# A minibinder against MinC

The target was the septum site-determining protein MinC from Limosilactobacillus, possibly a single domain of it.

Target sequence: MKLKDFLETDNFYTLTNSAKLLYLYLNAYKDKDNLVYCSKLIANMTSTTYKEFNELKDNNLIKFDEYSVPVEIVEGCN

Starting binder: SEEEKEFDKELEIIKKKIPELVEQQKEVIAKIKDPEKREEVFEEAKNLAWKALLDATIEAKNAEELKKFAKKELDKAWEKLKKEVKEIVKEENN

All structures and binding changes described here are predictions from a computational model, not experimental observations.

## Around target L41 and M45

The first step was L21I, in the binder's first helix, where the leucine rested against target L41. Predicted affinity rose. I21 still met L41, and binder K51 picked up a contact with target M45. Isoleucine is just as hydrophobic but branches closer to the backbone, which may have helped the helices settle against the target. This variant became the reference, the best design so far, on which further swaps were built.

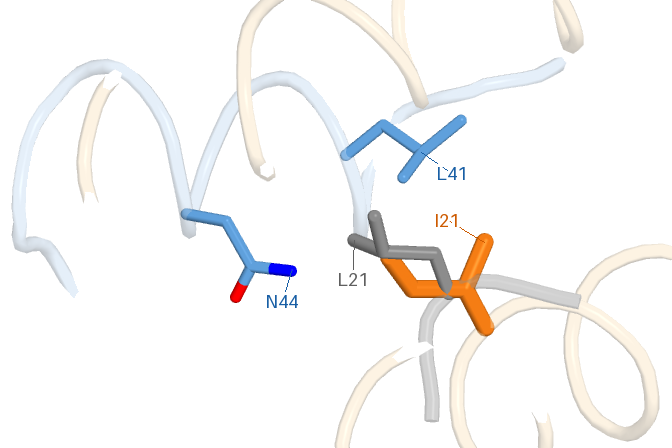
L21I beside target L41 and N44, with the old side chain in gray, the new one in orange and target residues in blue. Throughout, dashed lines are the polar contacts of just the one model drawn; the description keeps to bonds found in a majority of the models.

Next came K51W in the second helix, replacing the lysine that lay against target M45. Computed binding went down sharply, and the model could no longer place the binder reliably. A flexible lysine can lay its carbon chain on methionine while keeping its charge in water; a rigid tryptophan probably could not fit the same way.

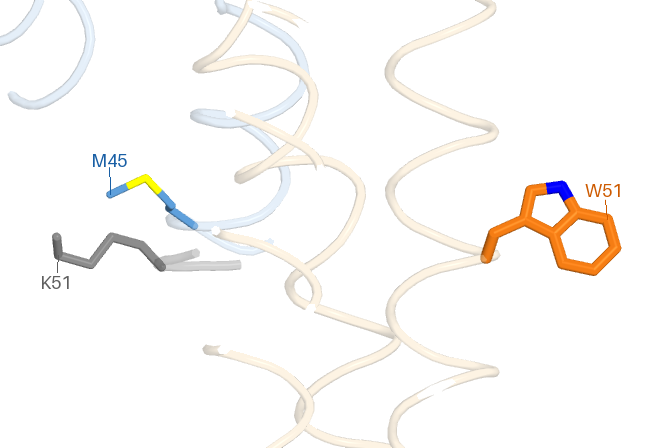
K51W overlaid on the earlier design's pose, near target M45.

## The first helix and its surroundings

Step 3 combined V28I + K31R. Binder V28 touched target Y37 and S68, while K31 hydrogen-bonded to S68. The variant was a poorer predicted binder and was set aside. I28 additionally reached target V69 and P70, and R31 bonded to the backbone of S68. The contacts did not explain the loss, and extra contact was evidently no guarantee of improvement.

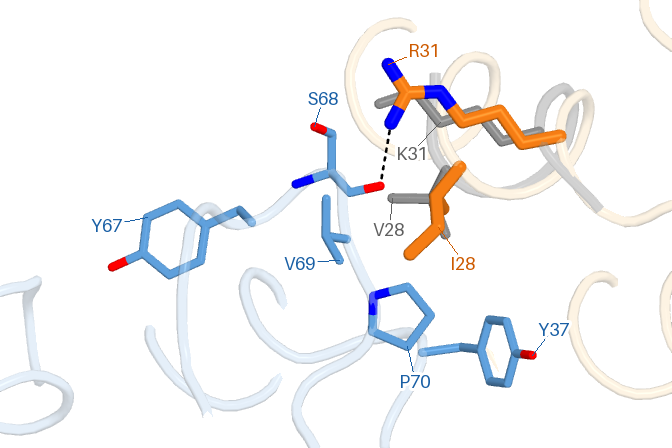
V28I + K31R with target Y37, Y67, S68, V69 and P70.

In I21L + E27L, the old binder residues had leaned on target L41 and S68, respectively. The modelled interaction got weaker. L21 touched L41 and N44, L27 only grazed S68, and binder V28 gained target P70. Undoing the first step could have accounted for the decline, so the effect of E27L remained unclear.

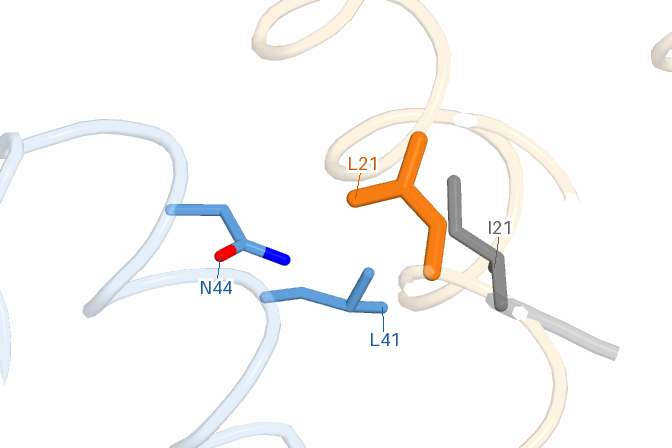
I21L next to target L41 and N44.

Step 5, I21L + T57L, again replaced the isoleucine against target L41, along with a second-helix threonine that had no lasting target contact. Predicted affinity fell steeply, and no dependable binding arrangement emerged. The model had placed earlier L21 designs on the target, which cast suspicion on T57L, perhaps acting through the binder's own fold.

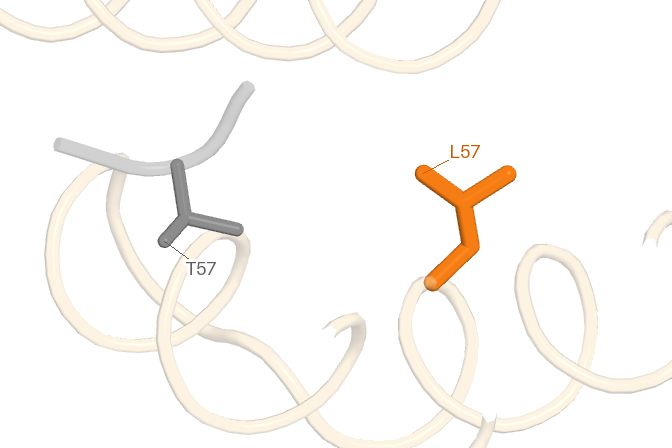
T57L overlaid on the earlier design's pose, with no target residue near enough to show.

## The second helix and its neighbours

K37I + L48V changed two interface residues. Binder K37 formed a salt bridge with target D31 and touched Y37, while L48 sat among target Y29, C38, L41 and M45. The variant was predicted to bind far worse, with its placement left uncertain. Isoleucine cannot form a salt bridge and valine has less reach than leucine, so either swap could have been responsible.

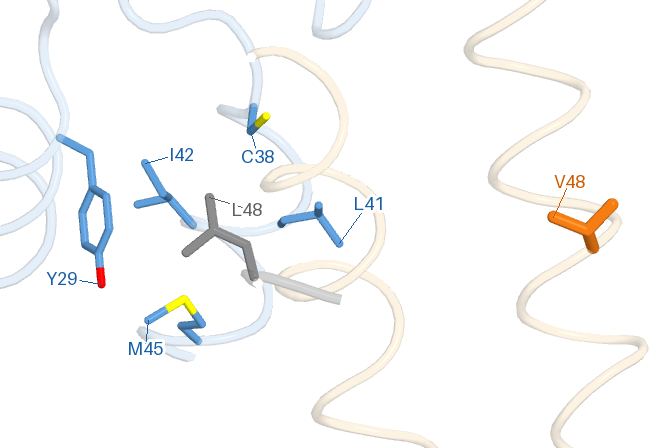
L48V overlaid on the earlier design's pose, among target Y29, C38, L41, I42 and M45.

Step 7 made L53Y + E59F, in the second helix and the loop after it. Neither original residue touched the target consistently. Computed binding went down a long way. The new aromatic rings made no lasting target contact either, so any explanation was indirect, such as disturbed packing within the binder.

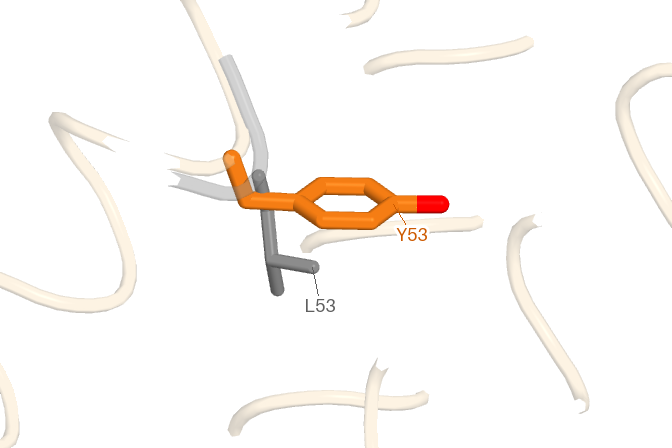
L53Y, with no target residue close enough to draw.

Q25V + A52D altered both helices. Binder Q25 lay against target L41, and A52 just brushed target N44. The modelled interaction got stronger, and both swaps entered the reference. V25 kept the L41 contact, while D52 reached N44 and M45. The first helix also changed partners: binder E27, V28 and K31 let go of target S68, E27 formed a salt bridge with K40, K31 bonded to the V69 backbone, and Q24 hydrogen-bonded to N44. Valine plausibly suited the hydrophobic L41, and aspartate the polar N44, but their contributions could not be separated.

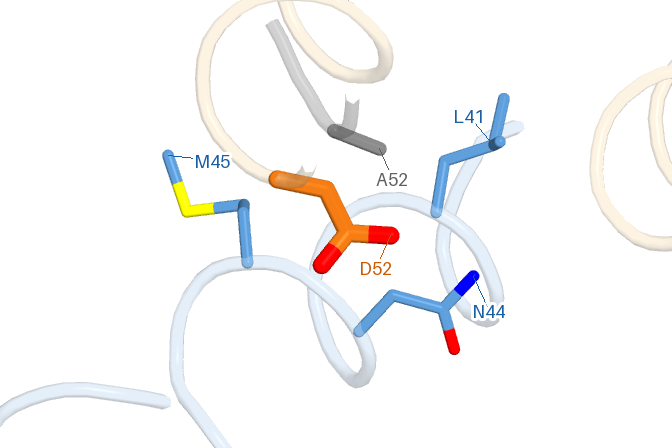
A52D with target L41, N44 and M45.

Step 9 was D55E, at a second-helix aspartate that only skimmed target S47. The result was a much poorer predicted binder that the model could not dock with confidence. The charge was unchanged and the side chain just one carbon longer; the slight original contact did not explain so large an effect.

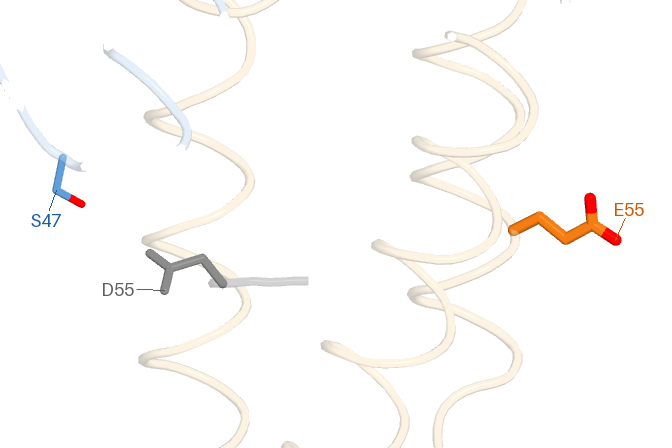
D55E overlaid on the earlier design's pose, near target S47.

## Target Y37 and the neighbouring hydrophobic patch

Step 10 paired K31V + V41K. Binder K31 hydrogen-bonded to the backbone of target V69, and V41 lightly touched target Y37 and C38. Predicted affinity rose, making this the new reference. V31 nestled against Y37 and V69, and K41 lay against Y37. Binder Q24, E27 and E44 added contacts with target L41, K40 and C38, respectively, while D52 lost M45. Better coverage of the tyrosine ring was a likely benefit, though neither swap was tested alone.

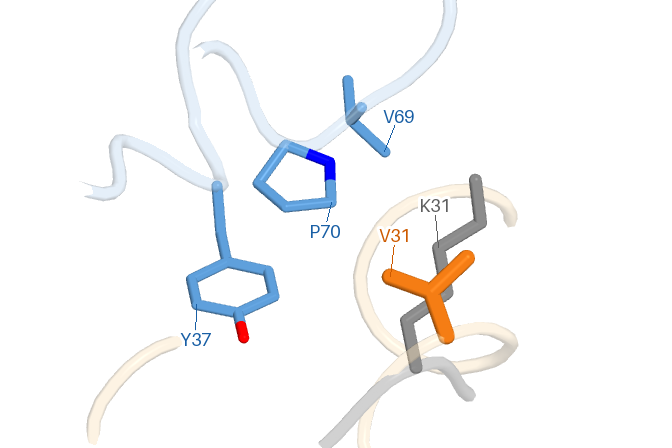
K31V beside target Y37, V69 and P70.

L48M followed, at the binder leucine now surrounded by target Y29, C38, L41, I42 and M45. The modelled interaction got much weaker. Methionine reached the same residues, but binder Q24 lost target L41 and N44, and V25 lost L41. New contacts from binder I21, V28 and D52 did not compensate. The longer, unbranched side chain may have shifted how the first helix sat, suggesting that shape mattered here as well as hydrophobicity.

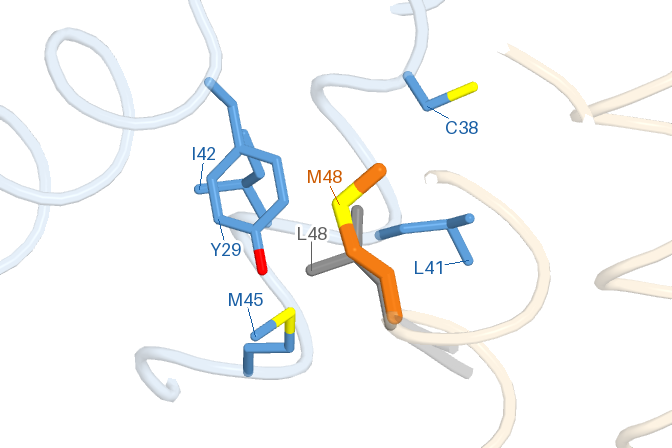
L48M among target Y29, C38, L41, I42 and M45.

Step 12, K41I, replaced the binder's recently added lysine against target Y37. Computed binding went down heavily, and the model found no convincing complex. Valine had only just reached Y37 from here, so lysine's length and flexibility may have served better than a short, branched side chain. Its charge may also have mattered.

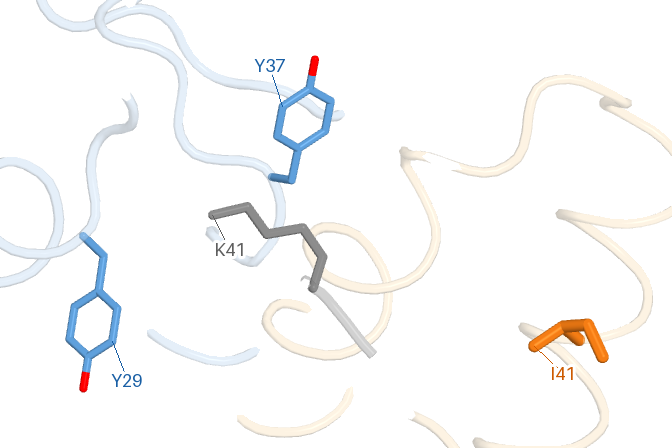
K41I overlaid on the earlier design's pose, near target Y29 and Y37.

## The flanks at target K40, L41 and M45

In E27V + K51R, the binder glutamate had been salt-bridged to target K40 and touching V69, and the lysine had rested on M45. The variant was predicted to bind far worse. It adopted a different orientation, with V27 against target Y29 and R51 against K40. Losing the charge pair might have freed the binder to move, although K51R could also have contributed.

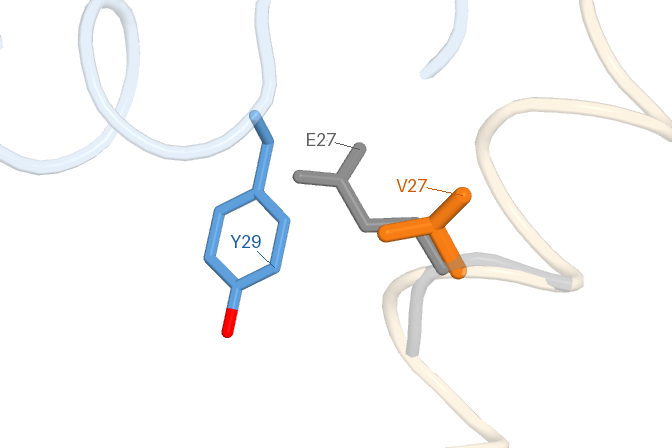
E27V near target Y29, with the old binder overlaid on the new pose.

Step 14 was V25L, where the binder's valine met target L41. Predicted affinity fell. Despite being larger, L25 kept no consistent target contact. Glutamine had also reached L41 from this position, so the likely problem was leucine's particular shape rather than length alone.

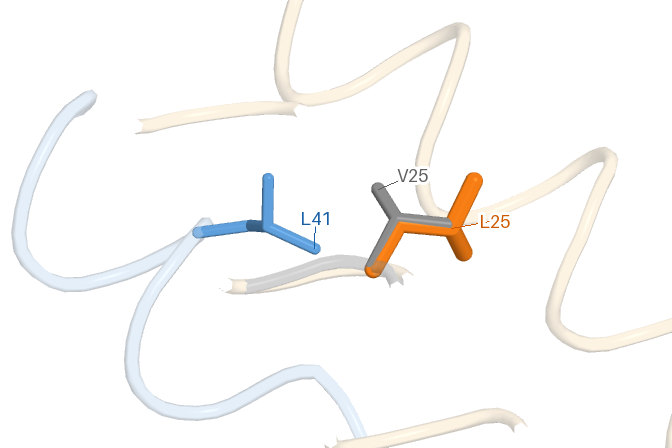
V25L near target L41.

E27N + D55Y replaced the binder glutamate that engaged target K40 and V69, plus an aspartate that by now had no persistent target contact. The modelled interaction became far weaker. Neither new residue held on to the target. Asparagine, shorter and neutral, could not preserve the salt bridge, but position 55 had already proved sensitive, so either swap might have been at fault.

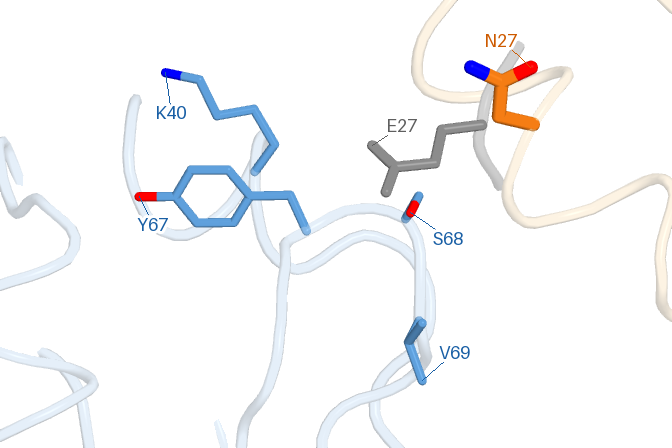
E27N with target K40, Y67, S68 and V69.

## Contacts across both helices

Step 16 combined V31F + E44A. Binder V31 lay against target Y37 and V69, and binder E44 against target Y29 and C38. This was a far poorer predicted binder, with no trustworthy placement. Phenylalanine may have crowded the space that valine occupied, or alanine may have left the glutamate's partners uncovered.

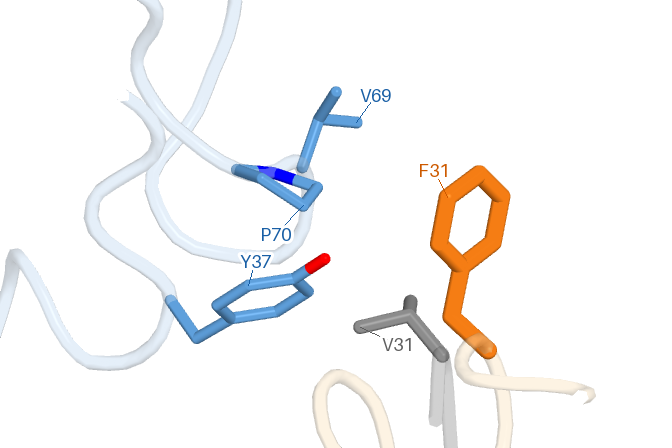
V31F beside target Y37, V69 and P70.

I21V + E27I changed a binder isoleucine that now only brushed target L41 and N44, and the glutamate that contacted K40 and V69. Computed binding went down markedly, and the binder's position became uncertain. Once more the salt bridge was removed, a plausible cause, although the smaller residue at 21 could have shared the blame.

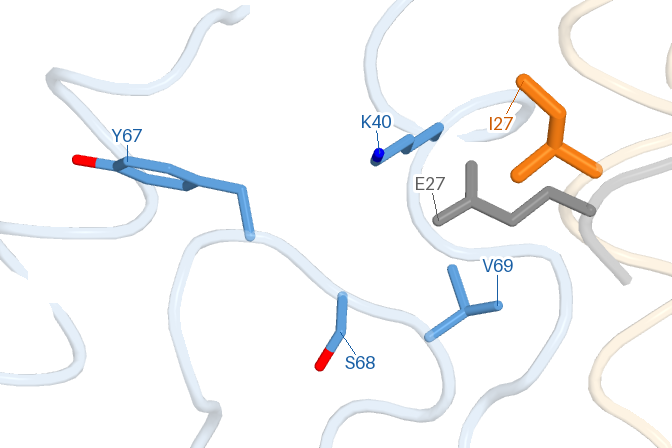
E27I overlaid on the earlier design's pose, near target K40, Y67, S68 and V69.

Step 18 made L48F + K51E. Binder L48 covered target Y29, C38, L41, I42 and M45, and K51 touched M45. Predicted affinity fell a long way. The binder settled differently, with F48 against target K40, L41 and N44, and E51 against K40. The ring may have fitted the leucine's site poorly, or the reversed charge may have drawn the binder toward K40.

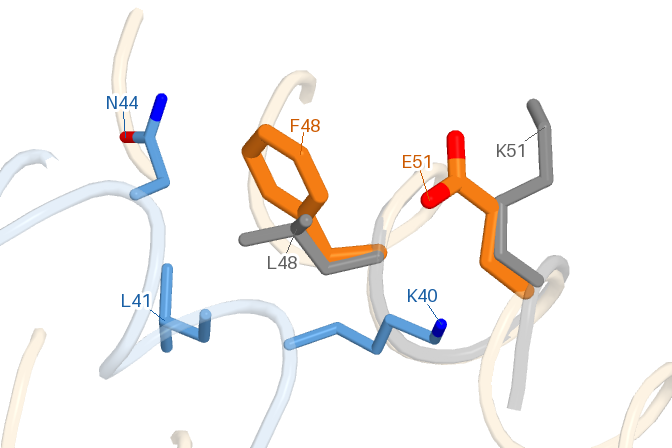
L48F + K51E near target K40, L41 and N44, with the old binder overlaid on the new pose.

## What MinC wants from a binder

The best design was the reference from step 10, carrying L21I + Q25V + K31V + V41K + A52D. It was predicted to bind far better than the starting design, and its interface was modelled with confidence.

Final binder: SEEEKEFDKELEIIKKKIPEIVEQVKEVIAVIKDPEKREEKFEEAKNLAWKDLLDATIEAKNAEELKKFAKKELDKAWEKLKKEVKEIVKEENN

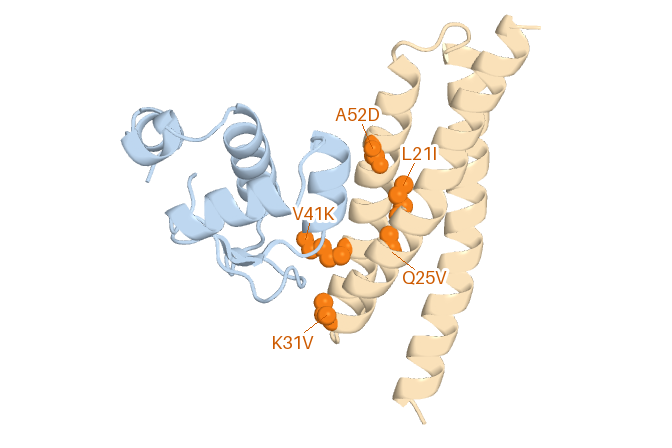
The final complex, with the target in pale blue, the binder in pale orange and side chains that differ from the start as orange spheres.

The predictions favor a leucine at binder position 48, fitted among target Y29, C38, L41, I42 and M45. Binder E44 and K51 border that patch, touching Y29 and C38 on one side and M45 on the other. Near target L41, compact branched residues are preferred: valine at 25 and isoleucine at 21, each ahead of leucine.

Target Y37 is covered by the binder's hydrophobic V28, V31 and I32, together with the long lysines at 37 and 41. Polar partners complete the favored interface: binder K37 pairs with target D31, binder E27 with target K40, and binder Q24 hydrogen-bonds to target N44, which D52 also touches. The case for keeping the salt bridges is suggestive, since they were only removed alongside other swaps.

The predictions argue most directly against methionine at 48, isoleucine at 41, tryptophan at 51 and glutamate at 55. Every variant that introduced an aromatic ring also had much weaker computed binding, even when that ring made no lasting target contact. Overall, they favor modest hydrophobic side chains of the right shape, bordered by matching charges, over added bulk.